# A nanobody against a Fis family transcriptional regulator

Where a helix lies beside a β-strand, a binder meets several kinds of chemistry at once. This site, on a Fis family transcriptional regulator from Gammaproteobacteria, mixes leucine and tryptophan side chains with charged residues and backbone groups. The problem is to cover the nonpolar surface while leaving the polar groups access to water or to new partners.

Target sequence: MRKNDKKLDNSIRIQLTEVCDYALDHTQGFLWLTHTVDYKRFPNSLAVRCVFTADSLAAAIQETPLNQLIKDKLSTAGINIQFTQIQYTPEKIN

Starting nanobody: QLQLVESGGGLVQAGGSMRLSCAASRNIEYFIVGWHRQAPGKQRELVAKIEDDRTDYADSVKGRFTISRDNTKNTVYLQMNSLKVEDTAVYYCAAETRGGYRTYWGQGTQVTVSS

Co-folded model of the target and the binder:
């Protein structure tokens, strides 16, 4: 695993790019997403942060509109995460 | 899908001014938006970028070029003053998601500065 961290990171980025492209077109209030990972504790350390406008954040936290898509996309790359590894946050101006 | 279309390029004499426009197919307020240029035989280089109210410029254009945007028109501008022959290049509009996953590019507009 550790010697292939670059390949694994590329796989994560490919899948999350597809999520980002979808969300930009279809998910109200979505702004961008990022991820962090510590490969020493992978996959449990993989955290995905979905950023929303302040006006849409409460609905996004309640509805979690990207949870299943993120899980499904990562699963196609053999990466299984829990919904607790996905967070919905405001943009930093608030 | 984000599409970017540049306009405003052409031929201008050294010392002159020109304004480039980049029209986006959707709201780009929360993107990192910028201008890059590529001269013949050279690598594409960043010219200017804007994120929120913060701007950043290549040293070669500081004080001569100004990036701005109008989010109500989904448009970003590059005002180019005191143009030099060295500014001759194809200028590209770019919009990048803040997560860094995707950069969208326009097709470019030619700027030619004659002496």
């Amino acid at each position: 695993m550790r010697k292939n961290d670059k390949k694994l990171d590329n796989s994560i980025r490919i899948q999350l790019t597809e999520v980002c492209d979808y969300a930009l077109d279809h998910t109200q209030g979505f702004l961008w997403l990022t991820h962090t990972v510590d490969y020493k504790r992978f996959p449990n350390s993989l955290a995905v942060r979905c950023v929303f406008t302040a006006d849409s954040l409460a609905a996004a936290i309640q509805e979690t509109p990207l949870n299943q898509l993120i899980k499904d996309k990562l699963s196609t790359a053999g990466i299984n995460i829990q919904f607790t590894q996905i967070q919905y946050t405001p943009e930093k101006i608030n | 899908q984000l599409q970017l279309v540049e306009s405003g390029g052409g031929l201008v004499q050294a010392g002159g001014s020109m304004r480039l426009s980049c029209a986006a197919s959707r709201n780009i307020e929360y993107f990192i938006v910028g201008w890059h240029r590529q001269a013949p035989g050279k690598q594409r280089e960043l010219v200017a970028k804007i994120e929120d109210d913060r701007t950043d410029y290549a040293d070669s254009v500081k004080g001569r070029f100004t990036i701005s945007r109008d989010n109500t028109k989904n448009t970003v501008y590059l005002q180019m003053n005191s143009l030099k022959v060295e500014d001759t290049a194809v200028y590209y509009c770019a919009a990048e998601t803040r997560g860094g996953y995707r950069t969208y590019w326009g097709q470019g507009t030619q700027v030619t500065v004659s002496s």

All structures and outcomes described here are computed predictions, and none comes from an experiment. Numbering runs sequentially along each chain and follows no antibody scheme. Each trial applies substitutions chosen by a script to the current lead, initially the starting nanobody.

## Trial 1: R98W+Y104L

Both positions belong to the binder's CDR3 loop, where R98 rests against target W32 and Y104 hydrogen-bonds to target D21. The variant scores far below the starting design and is set aside. W98 still meets W32, but L104 has no hydroxyl and makes no lasting contact. The lost bond may be responsible, although the effects of the two substitutions cannot be separated.

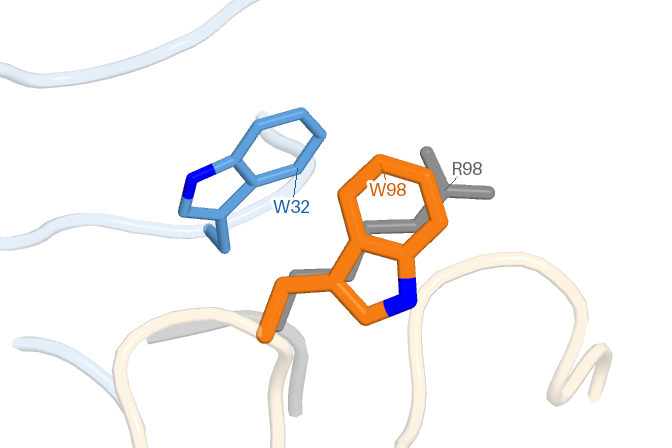
R98W beside target W32, with the old side chain gray, the new one orange and the target blue. Each close-up shows one of several predicted models, with close polar atoms joined by dashes; only those that persist from model to model count as bonds in the text.

## Trial 2: R98K

Lysine replaces the binder arginine that lies against target W32, conserving the positive charge. Computed binding is essentially unchanged, and the current lead keeps R98. K98 retains the W32 contact and adds a salt bridge to target E91. Such an ion pair may do little more than repay the cost of taking water from its charges.

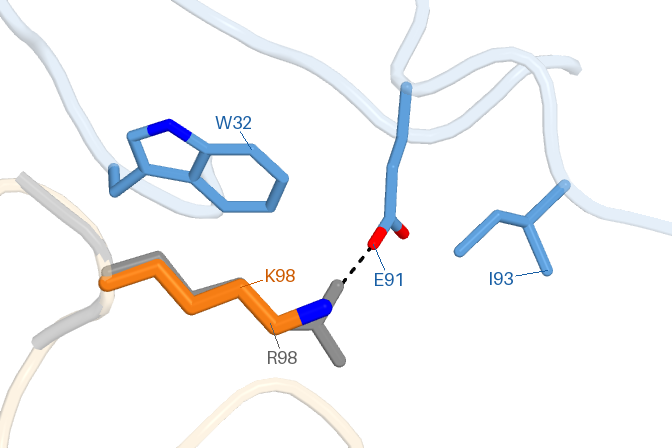
R98K with target W32, E91 and I93.

## Trial 3: G100K

G100 in CDR3, which only grazes target R13, becomes lysine. The modelled interface improves, and this variant becomes the current lead. K100 also has only marginal contact with R13, while binder R26 loses its salt bridge to target D25. These contacts do not explain the gain.

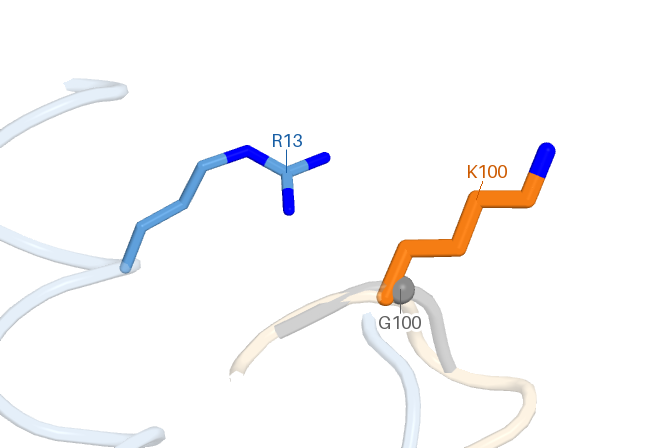
G100K next to target R13.

## Trial 4: G99P

Proline replaces binder G99, a CDR3 residue that skims target R13, W32, L33 and T34. The calculation strongly disfavors the substitution, so glycine stays. The variant cannot be placed reliably on the target. Proline's ring restricts the backbone and may exclude a loop conformation that glycine allows.

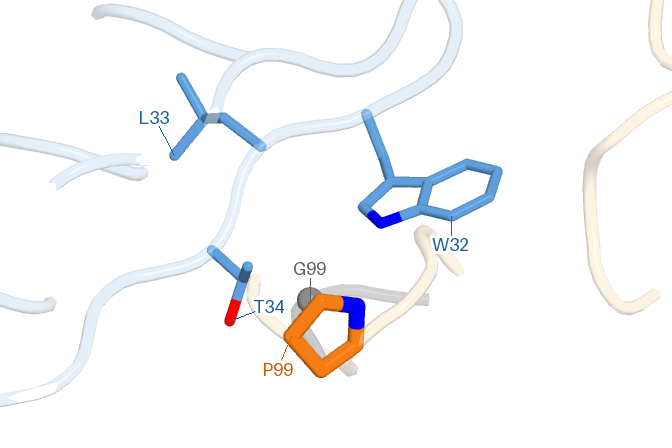
G99P with target W32, L33 and T34.

## Trial 5: I32S+R98K

Binder I32, in CDR1, has no persistent contact with the target, while binder R98 leans on target W32. Computed binding goes up, and both substitutions are carried forward.

S32 likewise lacks a steady partner. K98 touches W32 and pairs with target E91, and binder T97 now settles against target L24 and W32. The smaller serine might let the loops adjust, but this trial cannot assign credit to either substitution.

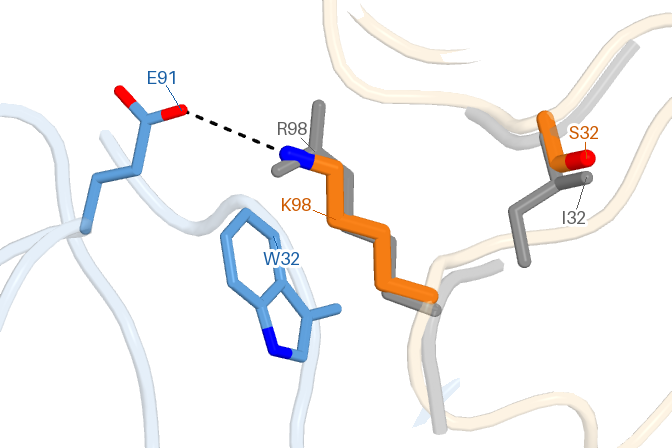
I32S+R98K with target W32 and E91.

## Trial 6: T97F

T97 in CDR3, now lying against target L24 and W32, becomes phenylalanine. The modelled interface deteriorates sharply, and threonine is retained. F97 reaches target C20, F30 and L31 as well as L24 and W32. Binder R26 regains its contact with the L24 side chain and its D25 salt bridge, and binder Y101 reaches C20. The added contacts do not account for the decline; perhaps accommodating the ring strains the loop.

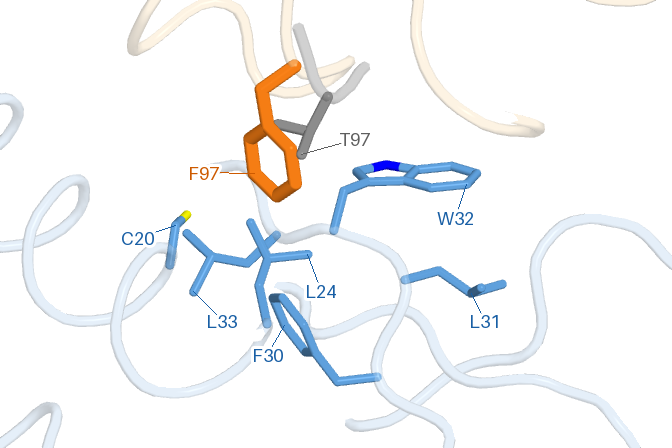
T97F among target C20, L24, F30, L31, W32 and L33.

## Trial 7: F31W

Tryptophan replaces F31, a CDR1 residue that sits on target L24. The variant scores above the current lead and takes its place. W31 keeps the same partner, and binder R26 also comes to rest on L24. The broader indole ring plausibly covers this nonpolar part of the helix more fully.

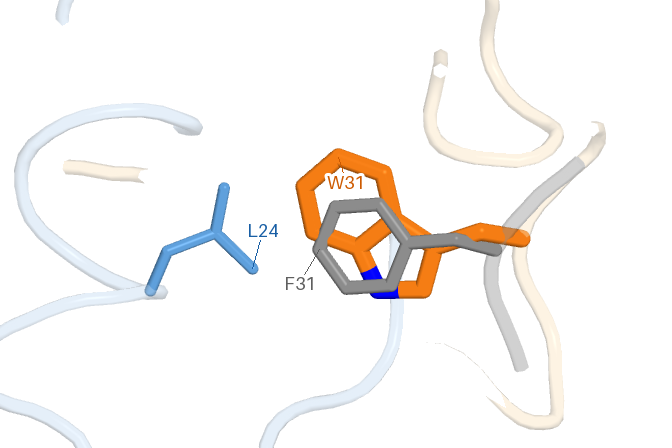
F31W against target L24.

## Trial 8: R26G+K100A

In the current lead, R26 of CDR1 lies along target L24 and hydrogen-bonds to its backbone, while the backbone of binder K100 now bonds to target R13. Computed binding goes down steeply, and neither substitution is kept.

G26 has no stable contact, and A100 merely brushes R13. Binder W31 gains a hydrogen bond to the backbone of target L31, but binder T97 and R102 lose their packing against target L24 and D21, respectively. Removing the arginine's grip on the helix is a plausible cost, though either substitution could be responsible.

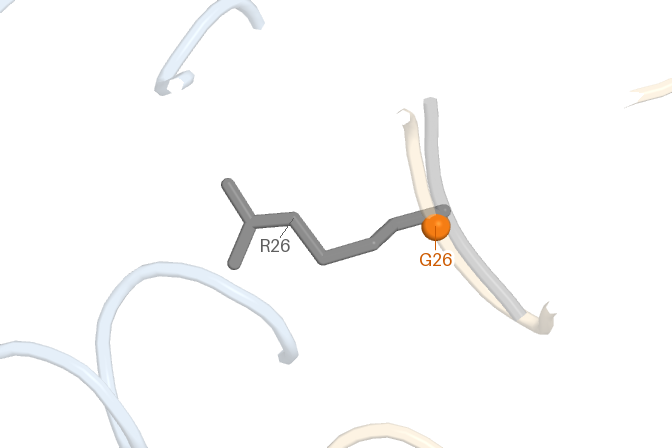
R26G, with the old binder laid onto the new pose and no target residue near enough to draw.

## Trial 9: K98R

Binder K98, which at this stage touches target W32 without the E91 salt bridge, reverts to arginine. The two designs score about level, so lysine remains. R98 meets W32 too, suggesting that either long, cationic side chain suits the indole. This hints that I32S mattered more in trial 5, although it has not been tested alone.

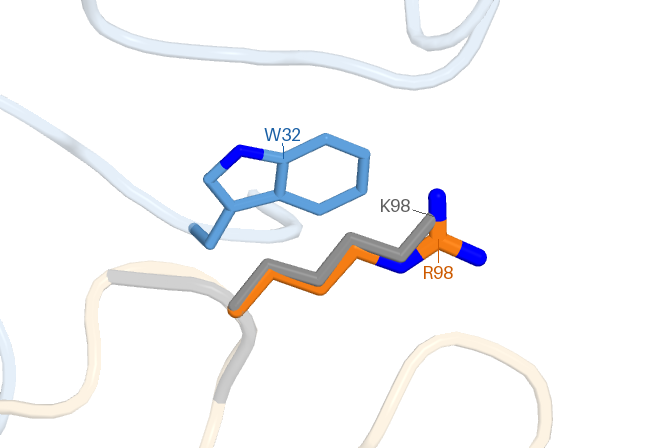
K98R beside target W32.

## Trial 10: T97L

Leucine replaces the binder threonine that contacts target L24 and W32. The result falls far below the current lead and is discarded. L97 keeps both partners and binder Y30 gains a hydrogen bond to target E91, while binder R102 loses its packing against target D21. As with phenylalanine, a larger and more hydrophobic residue may fit poorly, or the threonine hydroxyl may help to shape the loop.

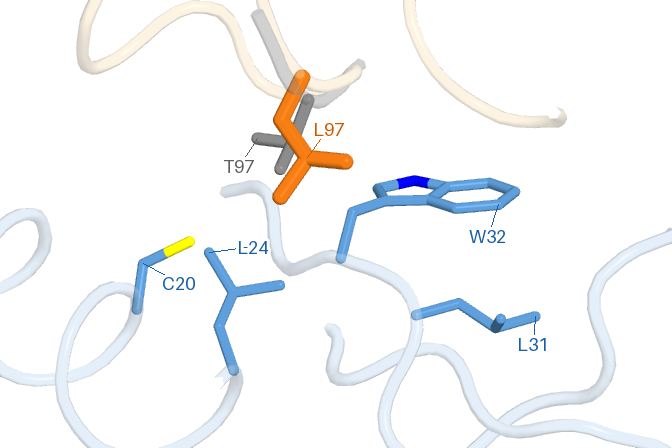
T97L with target C20, L24, L31 and W32.

## Trial 11: Y101H

Histidine replaces Y101 of CDR3. The tyrosine spans the target's helix (R13, L16, T17) and strand (L33, T34, H35), hydrogen-bonding to both the backbone and the side chain of H35. The substitution is heavily disfavored by the calculation and is not adopted.

H101 still touches L16, T17 and L33, and its backbone bonds to T17, but the H35 bonds disappear. Binder R102 also loses its packing against target D21. The shorter ring probably cannot bridge helix and strand as completely.

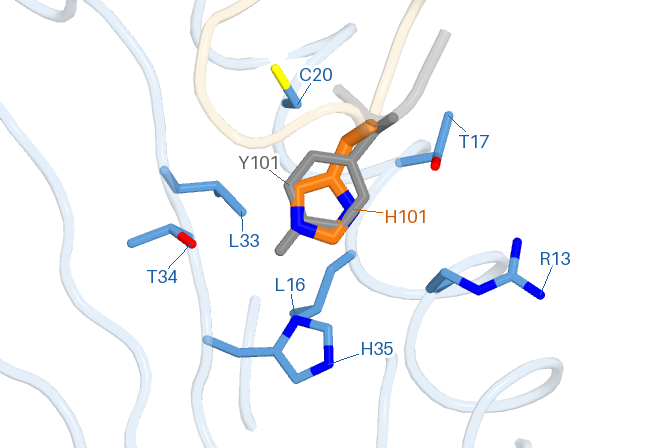
Y101H among target R13, L16, T17, C20, L33, T34 and H35.

## Trial 12: Y101S

The same binder tyrosine, stretched between the target's helix and H35, becomes serine, which has a hydroxyl but no ring. Computed binding drops a long way, and Y101 stays. The prediction finds no dependable arrangement for the complex. A hydroxyl appears insufficient without a ring to position it and cover the surrounding surface.

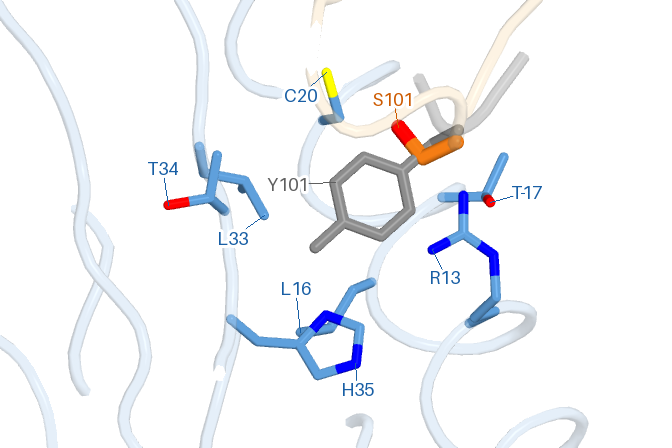
Y101S laid onto the earlier design's pose, with target R13, L16, T17, C20, L33, T34 and H35.

## Trial 13: R54S+T97P

R54, in CDR2, has no regular partner on the target, whereas binder T97 touches target L24 and W32. With both replaced, the modelled interface deteriorates greatly, and the current lead stands. S54 remains unengaged, while P97 leaves L24 and only grazes W32. The backbone of binder Y101 gains a bond to target T17. The lost contacts cast suspicion on proline, but the paired substitutions leave the cause open.

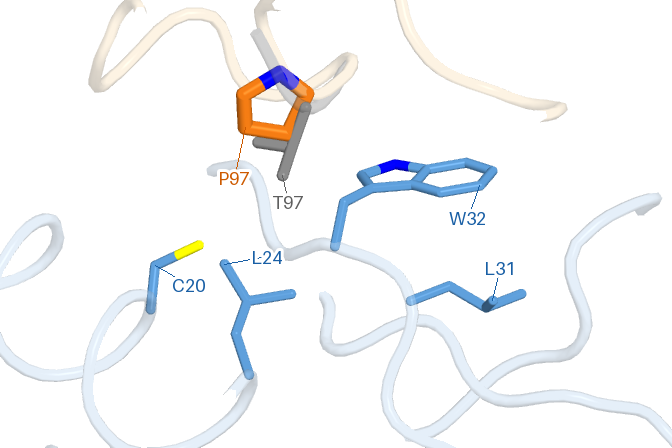
T97P from the paired substitution, with target C20, L24, L31 and W32.

## Trial 14: T97P

Proline again replaces the threonine against target L24 and W32, this time with binder R54 intact. This variant also scores far below the current lead and is dropped. P97 retains only a faint contact with W32, and binder R102 no longer rests on target T17. T97P is therefore enough to produce a large decline without R54S, possibly by distorting the backbone that positions CDR3.

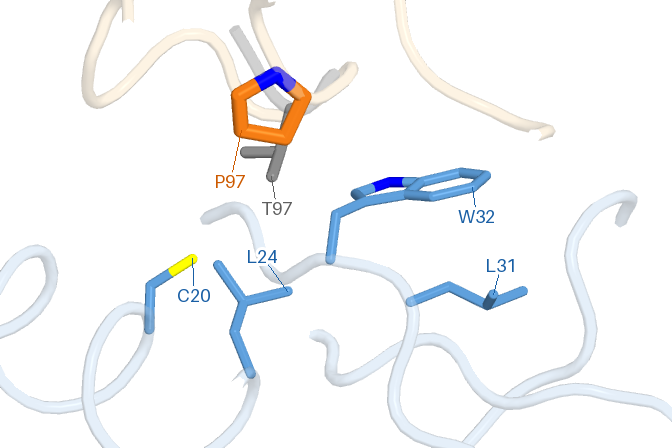
T97P alone, with target C20, L24, L31 and W32.

## Trial 15: Y101V

Valine, small and nonpolar, replaces the binder tyrosine that links the target's helix to L33, T34 and H35. The calculation disfavors it by a wide margin, leaving the current lead unchanged. V101 touches target T17 and C20 and bonds to T17 through its backbone, but no longer reaches the strand. Together with histidine and serine, it suggests that this position needs tyrosine's combination of length, aromatic surface and a polar tip.

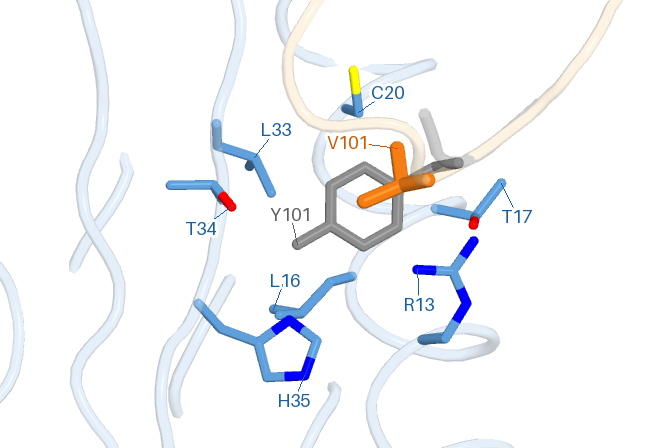
Y101V with target R13, L16, T17, C20, L33, T34 and H35.

## Trial 16: G99Y

Binder G99, in glancing contact with target R13 and the strand from W32 to T34, becomes tyrosine. Computed binding goes down markedly, and glycine is kept. Y99 lies against W32 and T34, but neighboring interactions vanish: binder T97 leaves target L24, K100 loses its bond to target R13, and R102 leaves target T17. Given the proline result, glycine's small size and backbone freedom probably let the loop sit close to the target.

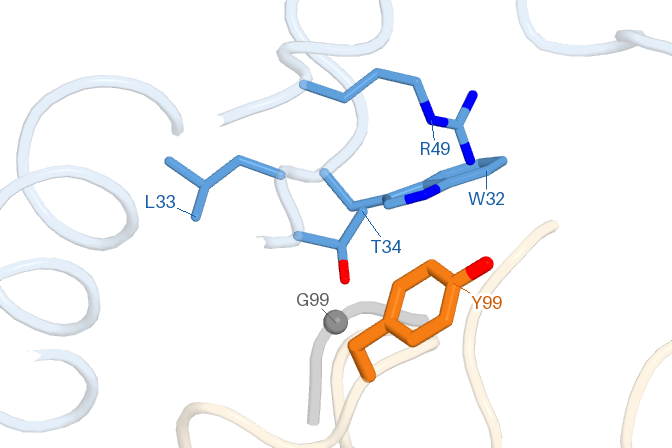
G99Y with target W32, L33, T34 and R49.

## Trial 17: K100P

Proline replaces binder K100, whose backbone hydrogen-bonds to target R13. The modelled interface deteriorates severely, so lysine is retained. P100 makes no sustained contact with the target. Since the lost bond involves the main chain, a change in loop geometry is a plausible cause.

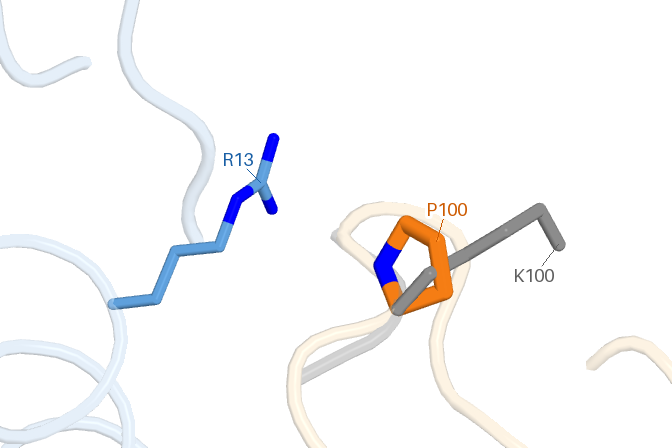
K100P near target R13.

## The resulting design: F31W+I32S+R98K+G100K

The best design is the one from trial 7, which also carries the substitutions from trials 3 and 5. It scores far above the starting nanobody, and its interface is predicted with confidence.

Final nanobody: QLQLVESGGGLVQAGGSMRLSCAASRNIEYWSVGWHRQAPGKQRELVAKIEDDRTDYADSVKGRFTISRDNTKNTVYLQMNSLKVEDTAVYYCAAETKGKYRTYWGQGTQVTVSS

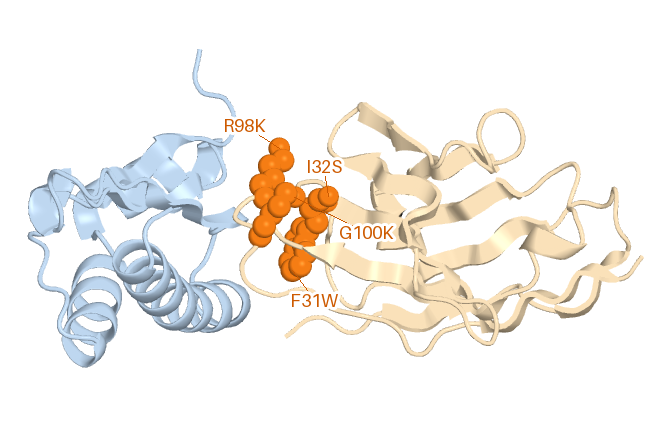
The whole final complex, with the target pale blue, the binder pale orange and the side chains that differ from the start as orange spheres.

## What this target wants from a binder

The predictions favor a tyrosine at binder position 101, reaching from the target's helix to its strand and hydrogen-bonding to H35. Around it they favor a compact threonine at 97, against target L24 and W32, and glycine at 99. Lysine and arginine serve about equally at 98. Lysine is preferred to glycine or proline at 100, although its modelled bond to target R13 uses only the backbone.

In CDR1, tryptophan is favored over phenylalanine at 31, where it covers target L24. Serine at 32 accompanies an improvement without steadily touching the target. The remaining interface comes from binder R26 on target L24, Y30 on target L31, W32 and E91, R102 on target T17 and D21, Y104 on target D21, and the Q1 backbone on target D25. None of these residues is tested alone, but paired substitutions that remove R26 or Y104 score poorly, so keeping them is prudent.

The calculation disfavors proline at 97, 99 or 100, bulky residues at 97 or 99, and shorter side chains at 101. Extra contacts are an unreliable guide here, since a new salt bridge can change little and a ring that touches more of the target can score far lower. The favored designs appear to preserve the fit of CDR3 while refining the surface around it.